The target is a DUF4259 domain-containing protein.

Target sequence: MTSDFGFWKQGSGDPLEIFDDLAEGITDRLISSPDVLRFREAIVSRWPDLEDSLEPAAYQLEESPGEDEKFVLLGLARRHLEHIPDIFALADRYGLVGYSGVGGEPIGRTSPEPHIEGD

Starting nanobody, numbered sequentially along its chain: DVQLVESGGGLVQAGGSLRLSCAASGFTFNFNLMYWGRQAPGKGREWVSGILPKDGATAYAKSVKGRFTISRDNAKNTLYLQMNNLKPEDTALYYCARLRATGGVKTYWGQGTQVTVSS

The predicted pose of the binder on its target:
Amino acid sequence: MTSDFGFWKQGSGDPLEIFDDLAEGITDRLISSPDVLRFREAIVSRWPDLEDSLEPAAYQLEESPGEDEKFVLLGLARRHLEHIPDIFALADRYGLVGYSGVGGEPIGRTSPEPHIEGD
Amino acid sequence: DVQLVESGGGLVQAGGSLRLSCAASGFTFNFNLMYWGRQAPGKGREWVSGILPKDGATAYAKSVKGRFTISRDNAKNTLYLQMNNLKPEDTALYYCARLRATGGVKTYWGQGTQVTVSS
Repeated sequence: MTSDFGFWKQGSGDPLEIFDDLAEGITDRLISSPDVLRFREAIVSRWPDLEDSLEPAAYQLEESPGEDEKFVLLGLARRHLEHIPDIFALADRYGLVGYSGVGGEPIGRTSPEPHIEGD
Repeated sequence: DVQLVESGGGLVQAGGSLRLSCAASGFTFNFNLMYWGRQAPGKGREWVSGILPKDGATAYAKSVKGRFTISRDNAKNTLYLQMNNLKPEDTALYYCARLRATGGVKTYWGQGTQVTVSS
């Protein structure tokens, strides 16, 4: 397992199961969204050195076009951890959710709370 | 309420040492990404060091690596920053922060503790 974090817009099932599927190249639970691609592009624009830490890679997209709208996997290998707070905030801005492999926890708002209007 | 209260700052000569503490309350301390940042006069905030939740992996900004050590004491809900071989450029307001990932991404900040390093 080389990825620290996985991000996606919407997926069916348990976030950990989705994250484990991604480690094996399985994206069947995920729905395509341009917000995922925009998030990836925002990461690379702001931190160009992170491009090599992101999946899908170009060679993966040649075989499976469109997966850049399904997920982003990020593997920092204990480097660039200073960017985690900003990356999480960026993902939240695009309405993404995910799973933290290093934290062992879901990322973002994964519970549907239909009417939390208490301010 | 989430509270983060920093202490341990002060005036020290170059080459000296200080240990900062951040007392945390209002959340489950050991399941959150915690980090130290600093802000020098007239400059933006700079990430200094972070510690990941479950495995406790640490990371440091290049400017402090080898001189600063982040740690935490889960029994006391306290985050520490040991600062050795201090330099005038380390002069800043130091603050601790908590990044909440699950249930929505949000960052909580303390008020900070001033560190001043004289030459």

All structures and outcomes described here are computed predictions, and none comes from an experiment.

What happens with glycine in place of Lys54 and asparagine in place of Asp55, in the binder's CDR2 loop? The pair is predicted to be neutral, so the starting design remains the parent sequence. Position 55 loses its salt bridge to target Arg78, position 54 stays marginal, and binder Pro53 gains contact with target Gly103. The salt bridge appears dispensable.

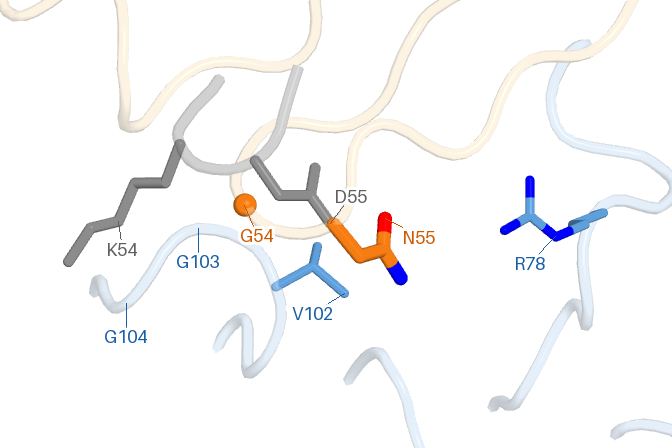
Gly54 and Asn55 near target Arg78 and Val102, with old side chains gray, new ones orange and target residues blue. Each close-up shows one of several predicted models, with close polar atoms joined by dashes; a bond that most other predictions lack is treated as absent in the text.

How does CDR1 respond to valine in place of Leu33 and histidine in place of Tyr35? Predicted affinity falls, and the parent sequence stays. The original residues rest on target Ile84 and Pro85, while the variant cannot be placed reliably. Smaller side chains may cover this nonpolar helical surface less well.

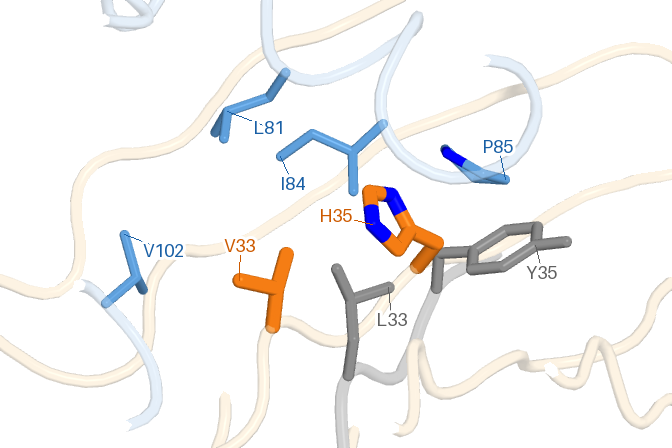
Replacements Val33 and His35, with target Leu81, Ile84 and Pro85.

What about valine in place of both Ala101 and Thr102, in CDR3? Predicted affinity is essentially unchanged, and neither is kept. Binder Val101 retains alanine's contacts and adds target Ile107, and binder Lys54 now meets target Val102. Binder position 102, however, trades hydrogen bonds to target Glu105 and Pro106 for simple contact with the glutamate. Gains and losses may cancel.

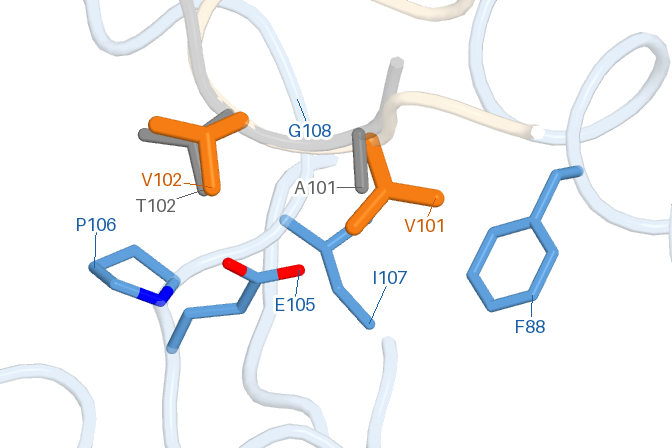
Valines at binder positions 101 and 102, with target Phe88, Glu105 and Ile107.

What follows from phenylalanine in place of Leu52 and glutamate in place of Ala101? This round is predicted to weaken binding and is set aside. In the parent sequence, Leu52 lies against target Leu81, and Ala101 against target Phe88 and Glu105. The variant has no dependable placement, though repulsion between the glutamates or crowding at 52 is plausible.

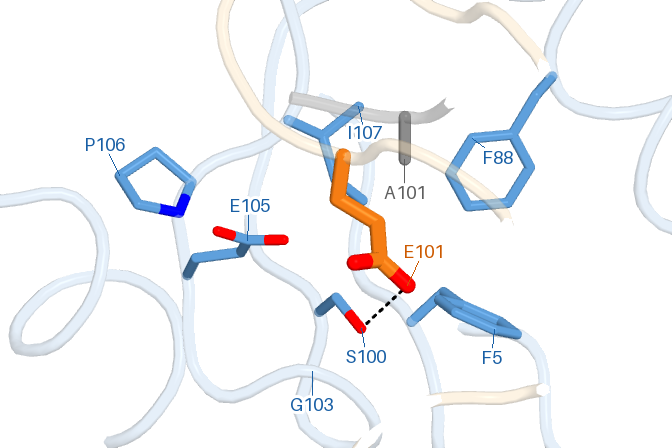
Glutamate at binder position 101, with target Phe88 and Glu105.

How does CDR3 fare with tyrosine in place of both Gly103 and Val105? The variant is inferior by the score and is dropped. Binder Gly103 normally hydrogen-bonds to the backbone of target Gly108, while binder Val105 touches target Phe88 and Asp92. The new contacts are uncertain, but two large rings may not fit where the backbones approach so closely.

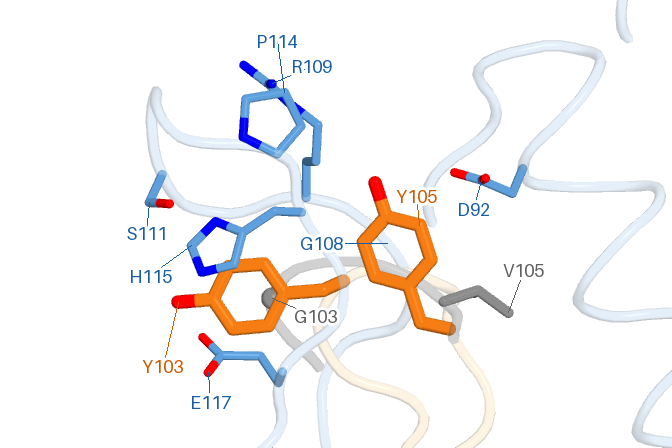
Tyrosines at binder positions 103 and 105, with target Asp92, Gly108 and Arg109.

What is the effect of tryptophan in place of Asp55 and aspartate in place of the binder's Gly104? The score is about level, leaving the parent sequence unchanged. The salt bridge to target Arg78 disappears, and binder Asp104 forms one with target Arg109 instead of glycine's backbone bond to target Gly108. Binder Gly103 also gains a backbone bond to Arg109, so the exchanges may balance.

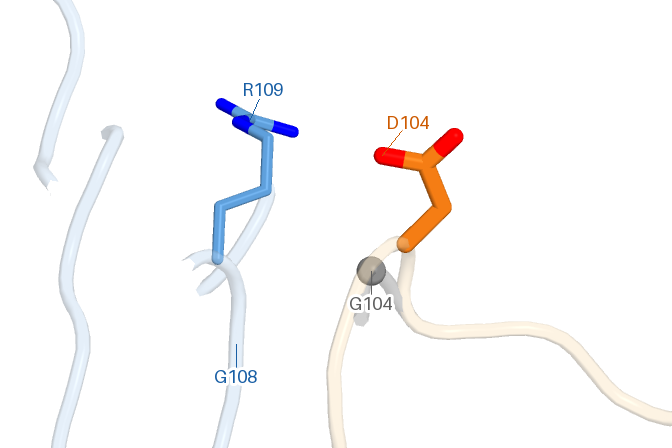
Aspartate at binder position 104, with target Gly108 and Arg109.

What comes of asparagine in place of Thr102 and isoleucine in place of Val105? Predicted affinity rises, and this becomes the parent sequence. Binder Asn102 lies against target Glu105 without threonine's hydrogen bond and pairs backbones with target Pro106. Binder Ile105 keeps target Phe88 and Asp92 and reaches Ile107, although binder Leu99 loses target Pro85. Extra nonpolar contact may help, but neither replacement is tested alone.

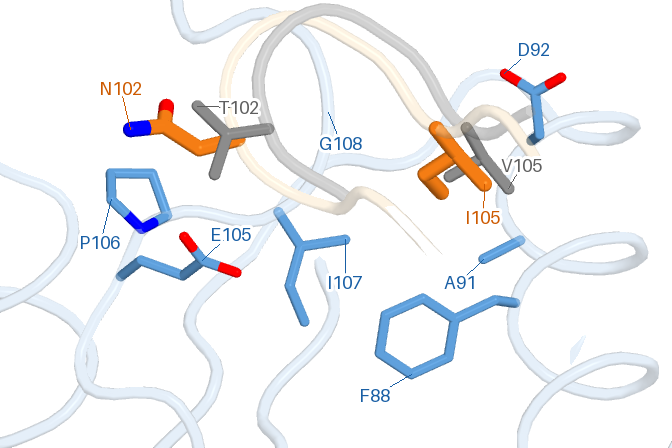
Replacements Asn102 and Ile105, with target Phe88, Pro106 and Ile107.

And threonine in place of Leu52, with lysine in place of Ile105? These are predicted to be strongly deleterious and are discarded. No convincing complex emerges. The likely costs are reduced cover for target Leu81 and a charge introduced beside target Phe88 and Ile107, which nearby Asp92 apparently cannot offset.

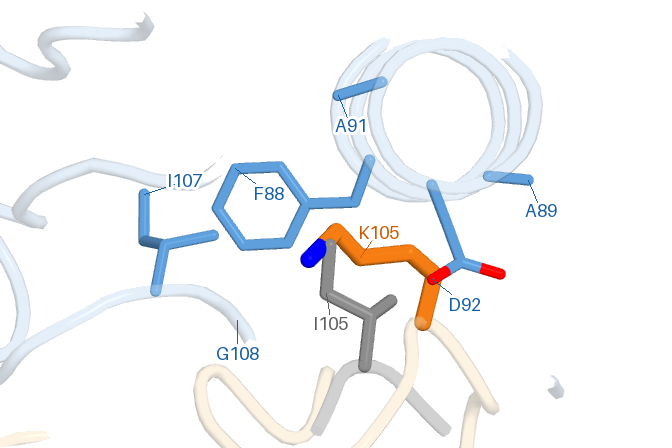
Lysine at binder position 105, with target Phe88, Asp92 and Ile107.

What do glutamine in place of Leu99 and leucine in place of Asn102 do in CDR3? Predicted affinity falls sharply, so the parent sequence stands. Leu99 covers target Ile84 and Phe88, and Asn102 sits along target Glu105 and Pro106. The variant's position is unresolved, but a polar amide probably suits the hydrophobic patch poorly.

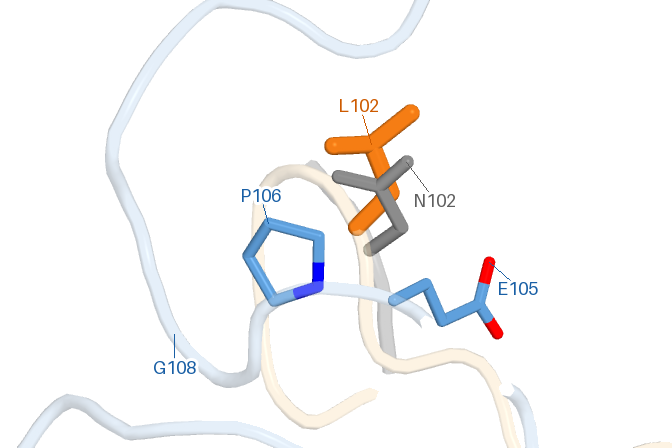
Leucine at binder position 102, with target Glu105, Pro106 and Gly108.

How does serine in place of Phe29, in CDR1, affect the design? It is predicted to strengthen binding and joins the parent sequence. Phenylalanine has no consistent partner on the target, whereas serine hydrogen-bonds to target Glu105. Binder Leu33 also gains contact with target Pro85. This lone replacement earns the credit, perhaps because a small hydroxyl side chain suits the acidic surroundings.

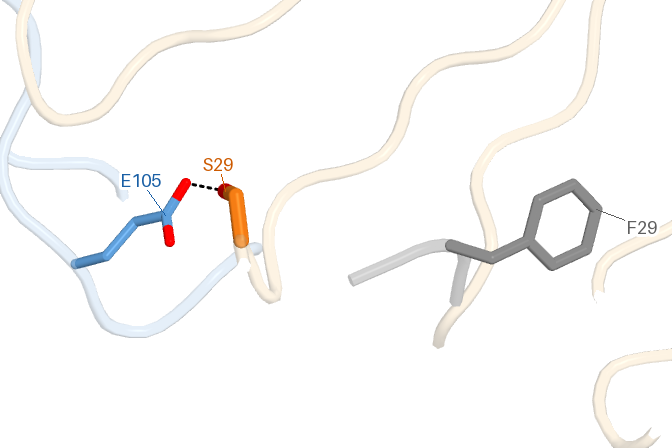
Serine at binder position 29 near target Glu105, with the old binder overlaid on the new pose.

What if CDR1 carries arginine in place of Phe31 and aspartate in place of Leu33? The result is far inferior by the score and is not retained. Phe31 only grazes the target, but Leu33 covers target Ile84 and Pro85. Burying a carboxylate there should be costly, although no trustworthy structure is available to show it.

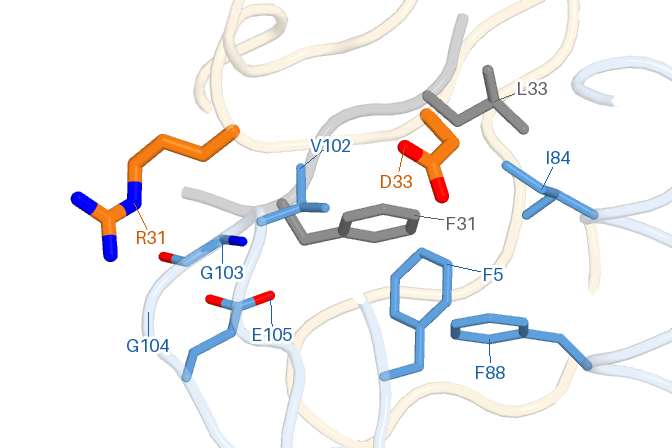
Replacements Arg31 and Asp33 overlaid on the earlier pose, with target Ile84, Phe88 and Glu105.

What about tryptophan in place of Gly50, in CDR2? Binding is predicted to weaken greatly, and glycine stays. Gly50 just brushes target Leu81, and the tryptophan variant finds no reliable fit. There is probably too little room for so large a ring.

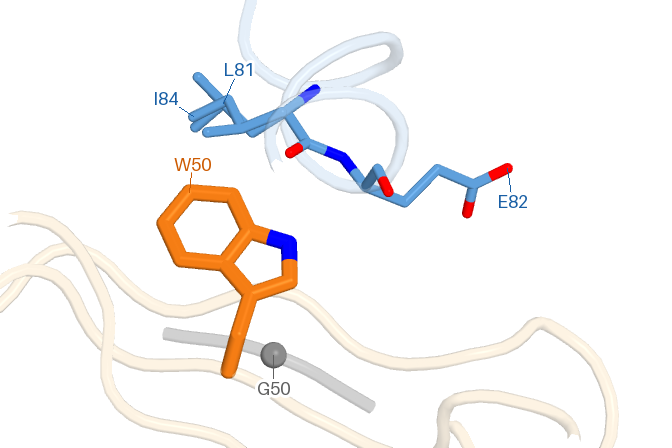
Tryptophan at binder position 50, with target Leu81, Glu82 and Ile84.

Where do glycine in place of Leu52 and asparagine in place of Leu99 lead? Predicted affinity falls steeply, and both leucines remain. They contact target Leu81 and Phe88 respectively, while the variant's contacts cannot be assigned. Losing hydrophobic cover at either site could account for the result.

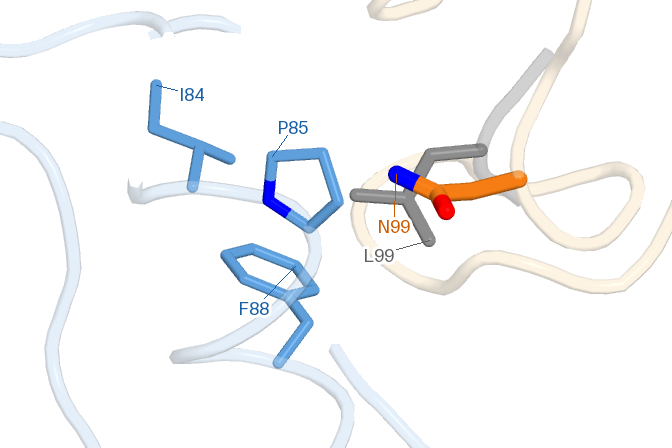
Asparagine at binder position 99 overlaid on the earlier pose, with target Ile84, Pro85 and Phe88.

How do methionine in place of Leu52 and glutamine in place of Ala101 compare? The pair is predicted to be deleterious and is left behind. Met52 extends beyond target Leu81 to Leu76, Ala77 and Arg78, and Gln101 adds target Phe88 and a hydrogen bond to target Ser100. Binder Pro53 and Lys54 gain partners too. Yet binder Leu33 loses target Pro85, and binder Asn102 loses its backbone bond to target Pro106. The contacts alone do not explain the decline.

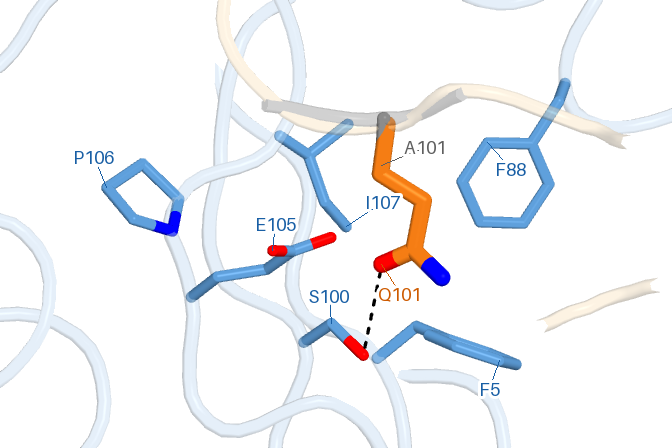
Glutamine at binder position 101, with target Phe88, Ser100 and Ile107.

What results from leucine in place of Phe31 and glutamate in place of Lys54? This round is inferior by the score, and the parent sequence holds. Position 31 gives up faint contact with target Val102, Gly103 and Glu105, while position 54 only skims the target before and after. Such small changes offer no clear explanation.

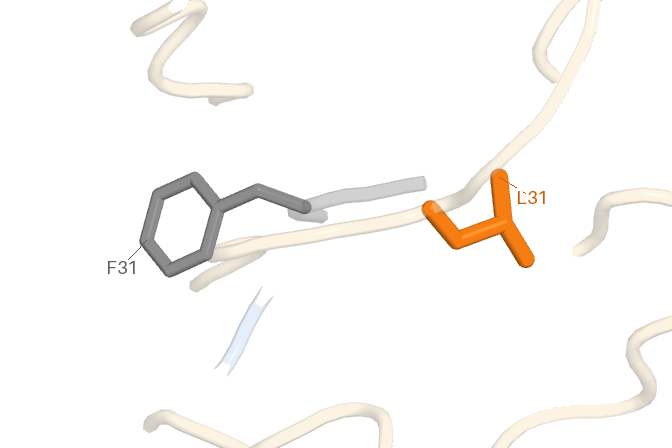
Leucine at binder position 31, with the old binder overlaid on the new pose.

What happens with phenylalanine in place of Leu33 and glycine in place of Lys54? Together they are predicted to be beneficial, and both are kept. Phe33 covers target Ile84 and Pro85 as leucine does, and Gly54 remains peripheral. Elsewhere, binder Val2 meets target Gly118, and binder Phe27 and Ser29 engage target Glu117. The ring may fill the helical patch better, but this is not isolated, since the earlier neutral round with Gly54 also alters Asp55.

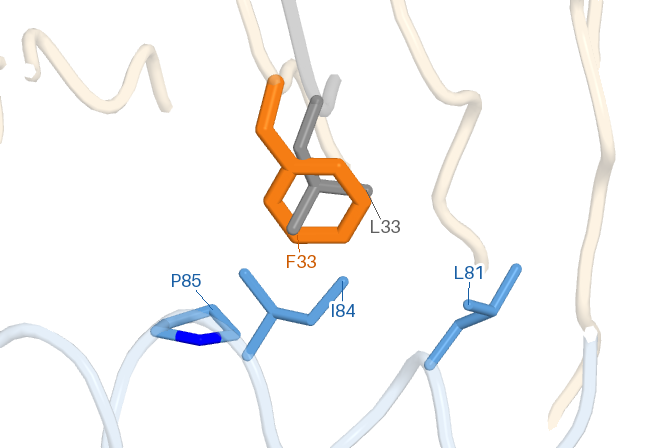
Phenylalanine at binder position 33, with target Leu81, Ile84 and Pro85.

The best design overall carries Ser29, Phe33, Gly54, Asn102 and Ile105. It is far superior to the start by the score, and its interface is modelled with moderate confidence.

Final sequence: DVQLVESGGGLVQAGGSLRLSCAASGFTSNFNFMYWGRQAPGKGREWVSGILPGDGATAYAKSVKGRFTISRDNAKNTLYLQMNNLKPEDTALYYCARLRANGGIKTYWGQGTQVTVSS

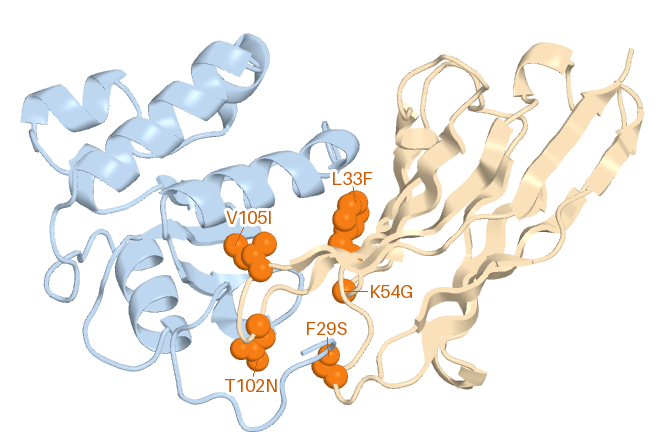
The whole final complex, with the target pale blue, the binder pale orange and side chains that differ from the start as orange spheres.

The predictions favor hydrophobic cover for the target's helical Leu81, Ile84, Pro85 and Phe88. The binder supplies it with aromatic rings at 33 and 35, leucines at 52 and 99, and isoleucine at 105. In CDR3, a compact stretch of Ala101, Asn102, Gly103 and Gly104 makes backbone bonds to target Pro106 and Gly108, although valine at 101 and aspartate at 104 each appear in neutral pairs.

A small polar residue is favored at binder position 29. In the final model, this serine bonds to target Glu117 rather than Glu105, and binder Arg98 and Lys106 form salt bridges with target Glu117 and Asp119, though no round tests those bridges. The salt bridge from binder Asp55 seems optional.

The predictions argue against tryptophan at binder position 50 and, less certainly because the replacements come in pairs, against polar or charged side chains at 33, 99 and 105, large rings together at 103 and 105, and replacing Leu52.